Designing a nanobody against adenine phosphoribosyltransferase

This site on adenine phosphoribosyltransferase from Mycolicibacterium vanbaalenii mixes nonpolar patches with charged side chains and an exposed strand edge. A binder must cover the greasy surfaces while giving new partners to the polar groups it takes out of water. The structures and outcomes here are all computed, so they are plausible estimates rather than measurements.

Target sequence: MTDIADVIRSLMREVPDFPEPGVHFKDLTPVLADARGLAEVSKAIADAARGADLVAGVDARGFLLGGAVAVTLGIGVLAVRKGGKLPPPVIGATYTLEYGTATLEVPAEGIELAGRSVVVIDDVLATGGTLAATHQLLTRAGANVTGAVVMMELAALGGRAALEPLEVTSLYTA

Starting nanobody: EVQLVESGGGLVQPGGSLRLSCAASGFTVSSATTGWFRQAPGQEREFVAAIQAGSGKTDYSDSAEGRFTISRDNAKNTVYLQMNSLKPEDTGVYFCARVYVDRDNGVYEVWGQGTQVTVSS

Predicted complex (target, then binder):
Amino acid sequence: MTDIADVIRSLMREVPDFPEPGVHFKDLTPVLADARGLAEVSKAIADAARGADLVAGVDARGFLLGGAVAVTLGIGVLAVRKGGKLPPPVIGATYTLEYGTATLEVPAEGIELAGRSVVVIDDVLATGGTLAATHQLLTRAGANVTGAVVMMELAALGGRAALEPLEVTSLYTA
Amino acid sequence: EVQLVESGGGLVQPGGSLRLSCAASGFTVSSATTGWFRQAPGQEREFVAAIQAGSGKTDYSDSAEGRFTISRDNAKNTVYLQMNSLKPEDTGVYFCARVYVDRDNGVYEVWGQGTQVTVSS
């Protein structure tokens, strides 16, 4: 088995001085655009998510990864949307960004969430705000959130600790 | 230009204290999460402490907990790391960094040049 962290590291893009001097940009999009990279990441996440009966993919980059993983597992995928994108009624959760707030939403009806075993998938874990809000809204919808799986964890930002007792699996810790 | 500049490193005996400074320019320190990292000779860079944007919630590595304190002075646009009860194992180059994750685009990082901390008798 190829070390998945090495696959992610080798495929991700790093751009110095973008968007301005002194800033280093890291982009995981090339991992998803590479056929082998996508297949290997999807398999690794699916292995970590065994037992779930629904994937929740977080807006926006979690949609692509969540879809691939759901197909690999033979289950469905729910899009957890930025606020204001879904027709009412919705279940929403608001969380704090570095500055300001953001809202995530899922449909309040039309998709049965009560009693479902749901794994949350996103590309990056930083402070944990997005995953915490997703966990909260799915729980309020009656789902059993079994864990979260991310492609890259920024350990320095303390998101794993902030999400306890939610189980978090990361393929690559930066 | 966005820049972070560390200072305050030096040679100190075991059990001693140092205060590191990380002066920011090109952005407001309270607008992003700022962290301290260290790299010992022959080792990978490791997390030490972070202070979150806005709220100022702090997080520490196991090795730093109880001995180090991260703080922020918004008026001086500076983040500090107070290091007490220093051990030889704390020797290394200390970097501060700003890390921002854009949910639509990717990860943006700003790193300082580093300041040397040496703990030895």
């Amino acid at each position: 088995m190829t070390d998945i962290a090495d696959v992610i590291r080798s495929l991700m893009r790093e751009v110095p001085d973008f968007p301005e001097p002194g800033v280093h940009f890291k982009d995981l999009t090339p991992v998803l655009a590479d056929a082998r990279g996508l297949a290997e990441v999807s398999k690794a996440i699916a292995d970590a998510a065994r037992g779930a009966d629904l994937v929740a993919g977080v807006d926006a980059r979690g949609f692509l990864l969540g879809g691939a993983v759901a197909v690999t597992l033979g289950i469905g995928v729910l899009a957890v949307r930025k606020g204001g994108k879904l027709p009412p009624p919705v279940i929403g959760a608001t969380y704090t960004l570095e500055y300001g707030t953001a809202t995530l939403e899922v449909p309040a009806e039309g998709i049965e969430l009560a009693g479902r075993s749901v794994v949350v998938i996103d590309d990056v874990l930083a402070t944990g705000g997005t995953l915490a809000a997703t966990h909260q809204l799915l729980t309020r919808a009656g789902a059993n959130v079994t864990g979260a799986v991310v492609m890259m964890e920024l350990a320095a930002l303390g998101g794993r600790a902030a999400l306890e007792p939610l189980e978090v699996t990361s393929l690559y810790t930066a | 230009e966005v820049q972070l500049v560390e200072s305050g490193g030096g040679l100190v005996q075991p059990g001693g204290s140092l205060r590191l400074s990380c002066a920011a320019s090109g952005f407001t320190v309270s607008s992003a999460t700022t962290g301290w990292f260290r790299q010992a000779p022959g080792q990978e860079r490791e997390f030490v402490a972070a202070i979150q944007a806005g709220s100022g919630k702090t997080d520490y590595s196991d090795s730093a907990e109880g001995r180090f304190t991260i703080s922020r002075d918004n008026a001086k646009n500076t983040v500090y790391l107070q290091m007490n009860s220093l051990k030889p194992e704390d020797t290394g180059v200390y970097f501060c960094a700003r890390v921002y994750v854009d949910r639509d685009n990717g990860v943006y990082e700003v790193w300082g040049q580093g300041t040397q901390v040496t703990v030895s008798s």

Numbering is sequential along each chain, without an antibody scheme, and mutations always refer to the binder. Initially, the binder's CDR3 loop pairs with the backbone of target His24 and Lys26, while its framework rests against target Ala156.

1. Y108L replaces a CDR3 tyrosine lying against target Phe18, Pro19, Val23 and Phe25. The design probably ranks worse, so the starting nanobody remains the running best. Leucine keeps most of the patch but misses target Phe18, though that loss need not be the cause.

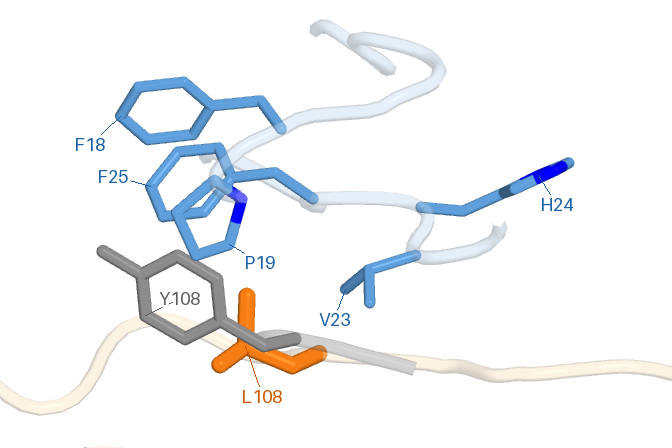
Y108L beside target Phe18, Pro19, Val23 and Phe25, with the old side chain gray, the new one orange and target residues blue. Each close-up shows one of several predicted models, with close polar atoms joined by dashes; some don't hold up in repeat predictions, and the text doesn't count them.

2. K57R, Y100R and Y108L come together. Binder Lys57 has no steady contact, Tyr100 rests on target Glu98, and Tyr108 covers the nonpolar patch. The combination is predicted to be beneficial and becomes the running best. The new arginines only graze the target, but the pose shifts, and binder Glu44 forms a salt bridge with target Arg9. That bridge also appears with Y108L alone, so it cannot by itself explain the gain, and no single mutation can be credited.

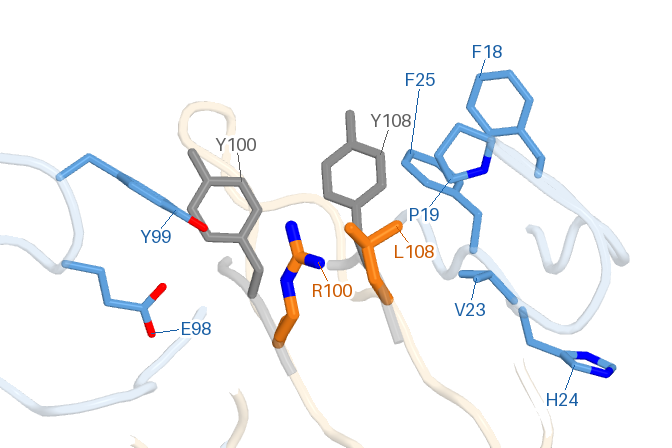
Y108L and Y100R with target Phe18, Val23, Phe25, Glu98 and Tyr99.

3. T33A, Q52R and V99I alter three residues touching target Leu157, of which Gln52 also hydrogen-bonds to the backbone of target Ala156. Together they are predicted to destabilize the complex and are dropped. Binder Arg52 bonds to the backbone of target Gly158 instead, and all three positions loosen or lose contact with Leu157, which may account for the decline.

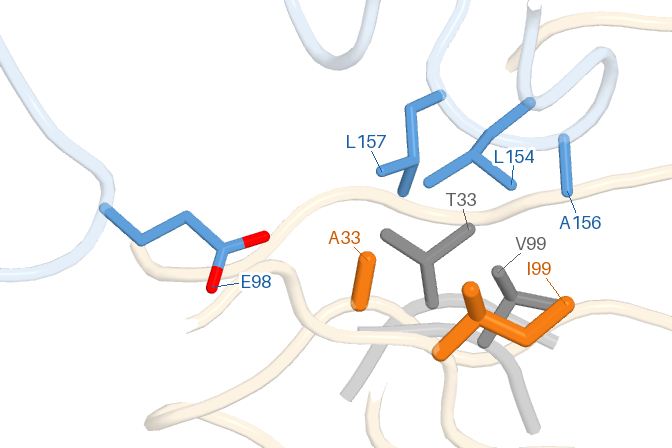
V99I and T33A among target Glu98, Leu154, Ala156 and Leu157.

4. Q52R and V99I, again replacing neighbors of target Leu157, are joined by R103E, at an arginine that brushes target Tyr99. The set is predicted to be neutral, leaving the running best unchanged. Binder Glu103 forms a salt bridge with target Lys82, perhaps offsetting the lost hydrogen bond to target Ala156.

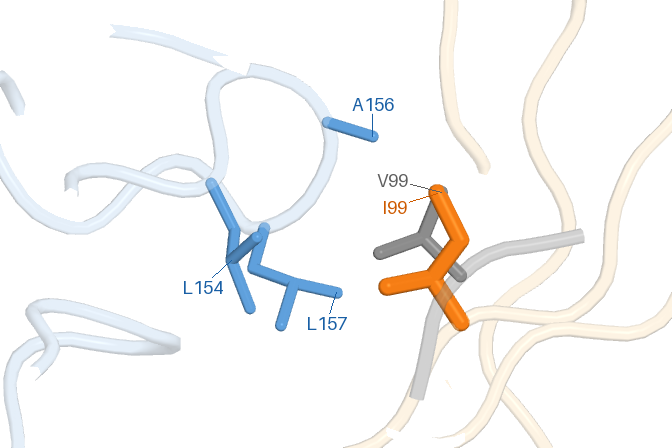
V99I with target Leu154, Ala156 and Leu157.

5. R57Y exchanges a CDR2 arginine in light contact with target Leu157 and Gly158. It ranks worse and is set aside. The tyrosine only skims target Ala161, and binder Phe37 leaves target Ala156, suggesting that the cost lies in how the framework sits.

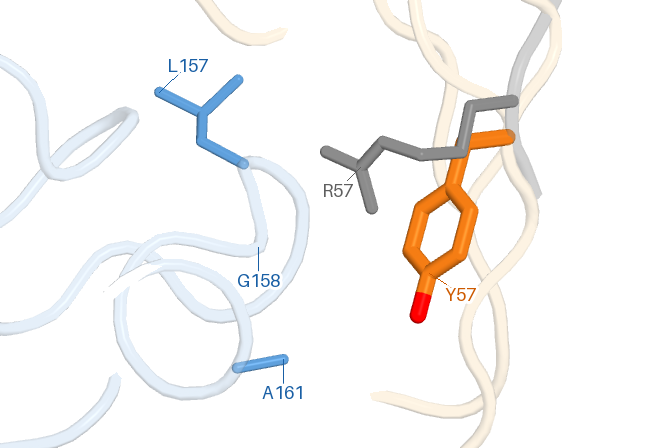
R57Y near target Leu157, Gly158 and Ala161.

6. L108N puts a polar amide where leucine meets target Val23 and Phe25. The mutation is predicted to be tolerated, without displacing the running best. Asparagine retains only the Val23 contact, so broad nonpolar coverage seems dispensable at this position.

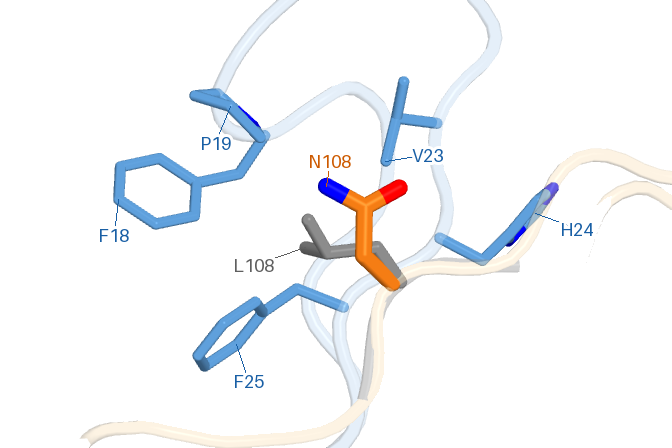
L108N beside target Phe18, Pro19, Val23 and Phe25.

7. Q52R alone removes the glutamine that bonds to the backbone of target Ala156 and leans on target Leu157. It is predicted to be deleterious and is not kept. Arginine loses the bond and makes only glancing contacts. The shorter, neutral amide probably fits this backbone better, which would imply that the accompanying mutations compensate in trial 4.

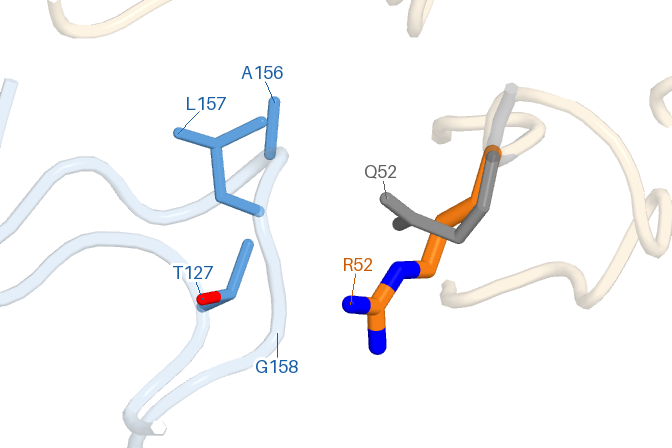
Q52R with target Thr127, Ala156, Leu157 and Gly158.

8. T33V, D104Y and E109Y replace, respectively, a threonine against target Ala156 and Leu157, an aspartate whose backbone bonds to target Arg61, and a glutamate salt-bridged to target Lys26. The design ranks about level, and the running best stands. The salt bridge disappears, but both tyrosines preserve the backbone hydrogen bonds, which may matter more than charge here.

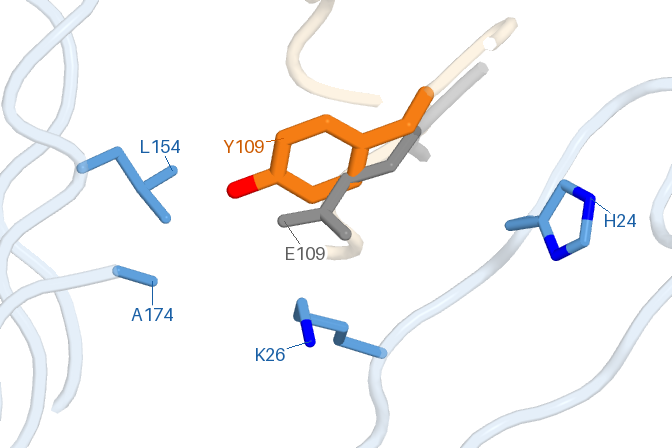
E109Y with target His24, Lys26, Leu154 and Ala174.

9. D104W, V107W and E109T change residues whose backbones bond to target Arg61, Lys26 and His24, respectively. The predicted effect is neutral, and none is carried forward. Of those bonds, only the one to His24 survives. Binder Trp107 spreads over target Lys26, Leu154 and Ala174, so added packing may repay the lost polar contacts.

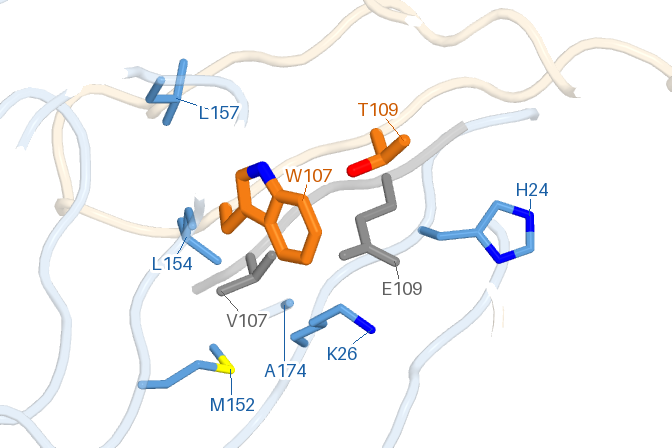
V107W and E109T among target His24, Lys26, Leu154 and Ala174.

10. L108F installs a ring where leucine touches target Val23 and Phe25. It ranks about the same as the running best and is not adopted. Phenylalanine regains target Phe18 and Pro19, yet this wider coverage apparently brings no net benefit.

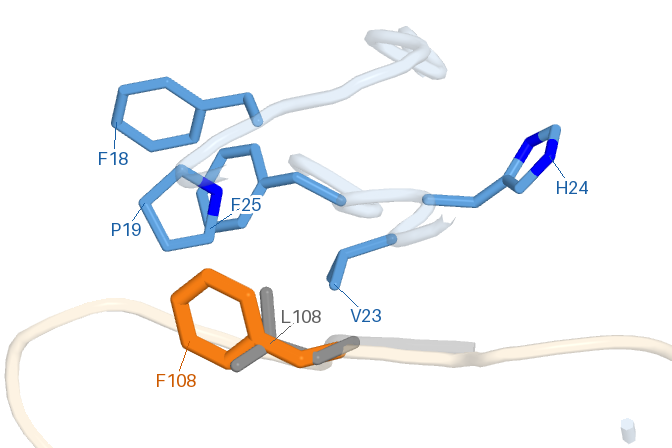
L108F beside target Phe18, Pro19, Val23 and Phe25.

11. V110S replaces a valine resting on target Val23. The mutation is predicted to be damaging, with some doubt, and valine stays. Serine bonds to the backbone of target Gly22, but a hydrogen bond that competes with water may be a poor trade for nonpolar contact.

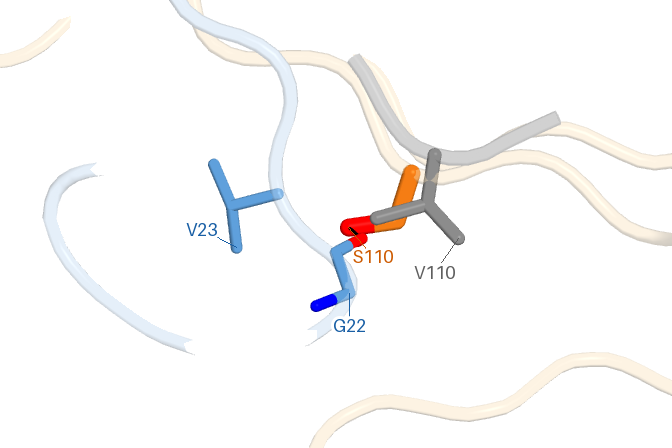
V110S with target Gly22 and Val23.

12. R98W changes an arginine at the base of CDR3 that scarcely reaches target Val23. It ranks worse and is discarded. Tryptophan finds no steady partner, and framework contacts with target Arg9 and Ala155 vanish. The bulky ring may disturb how the loop and framework are presented.

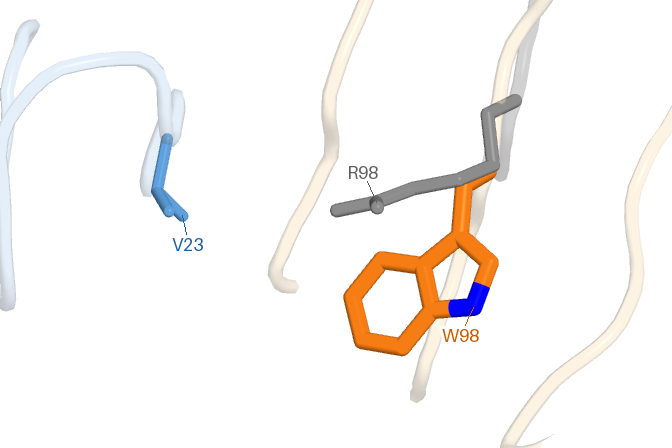
R98W near target Val23.

13. R98Y puts a smaller aromatic residue in place of the same arginine at the edge of target Val23. It is predicted to be strongly deleterious, so arginine remains. The binder cannot be placed reliably, leaving no contacts to interpret, although both aromatic substitutions hint at a structural role for binder Arg98.

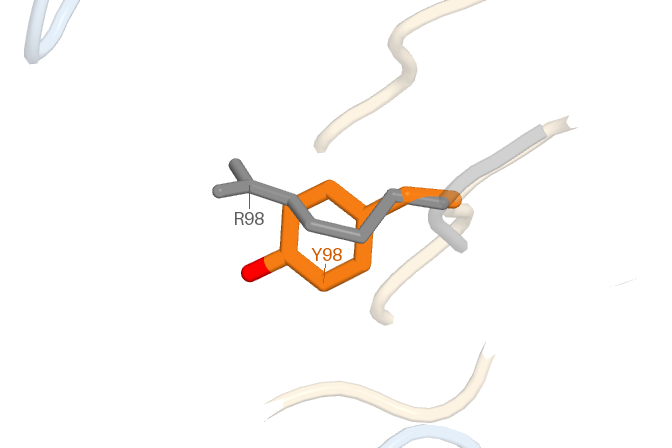
R98Y, with the old binder laid onto the new pose and no target residue near enough to draw.

14. A53S adds a hydroxyl to a CDR2 alanine with no steady target contact in the running best. It is predicted to be slightly advantageous and is carried forward. Serine also lacks a steady partner, so the contacts do not explain this small gain.

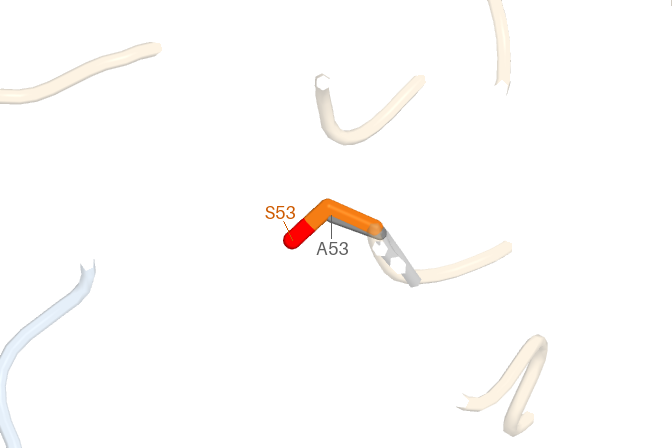
A53S, with no target residue close enough to show.

15. G106N adds a side chain where a CDR3 glycine lightly touches target Phe25 and Lys26. It is predicted to stabilize the complex greatly and gives the new running best. Asparagine lies against target Phe25 and hydrogen-bonds to target Arg61, while binder Val107 and Leu108 gain contact with target Val124 and Pro19, respectively. The amide plausibly fills a gap between an aromatic ring and a charged donor, helping seat the loop.

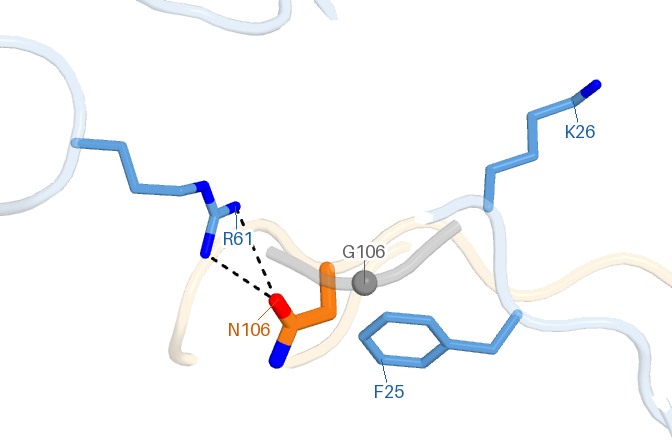
G106N with target Phe25, Lys26 and Arg61.

The overall best design carries A53S, K57R, Y100R, G106N and Y108L. It ranks far better than the start, and its interface is predicted with confidence.

Final sequence: EVQLVESGGGLVQPGGSLRLSCAASGFTVSSATTGWFRQAPGQEREFVAAIQSGSGRTDYSDSAEGRFTISRDNAKNTVYLQMNSLKPEDTGVYFCARVRVDRDNNVLEVWGQGTQVTVSS

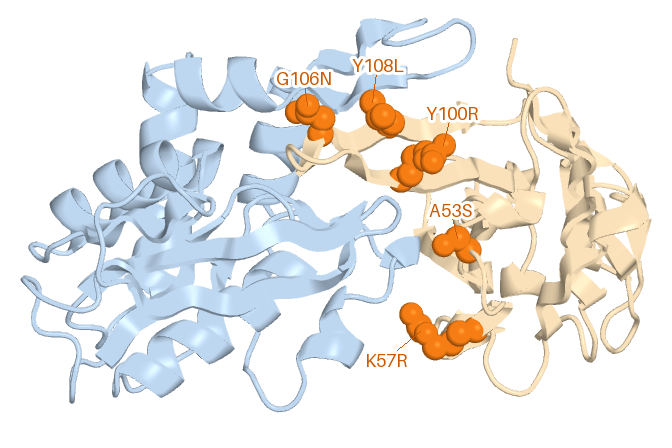
The final complex, with the target pale blue, the binder pale orange and side chains that differ from the start as orange spheres.

The predictions favor a CDR3 that follows the target's strand edge, with binder positions 107 and 109 pairing with the backbone of target Lys26 and His24. The clearest single gain is asparagine at binder position 106, reaching both target Phe25 and Arg61. Around target Ala156, the favored design uses binder Gln52 for a backbone hydrogen bond and Thr33, Phe37, Phe47 and Val99 for packing. Binder Arg100 ends up paired with target Glu98, though its separate worth is untested.

Elsewhere on the binder, the predictions prefer arginine to tyrosine at 57, slightly prefer serine at 53, and probably favor nonpolar valine at 110. Position 108 accepts varied side chains, as do 104, 107 and 109 in the combinations tried, but extra bulk there brings no clear gain. The changes to avoid are arginine at 52 and, above all, tryptophan or tyrosine in place of Arg98, however little that residue touches the target.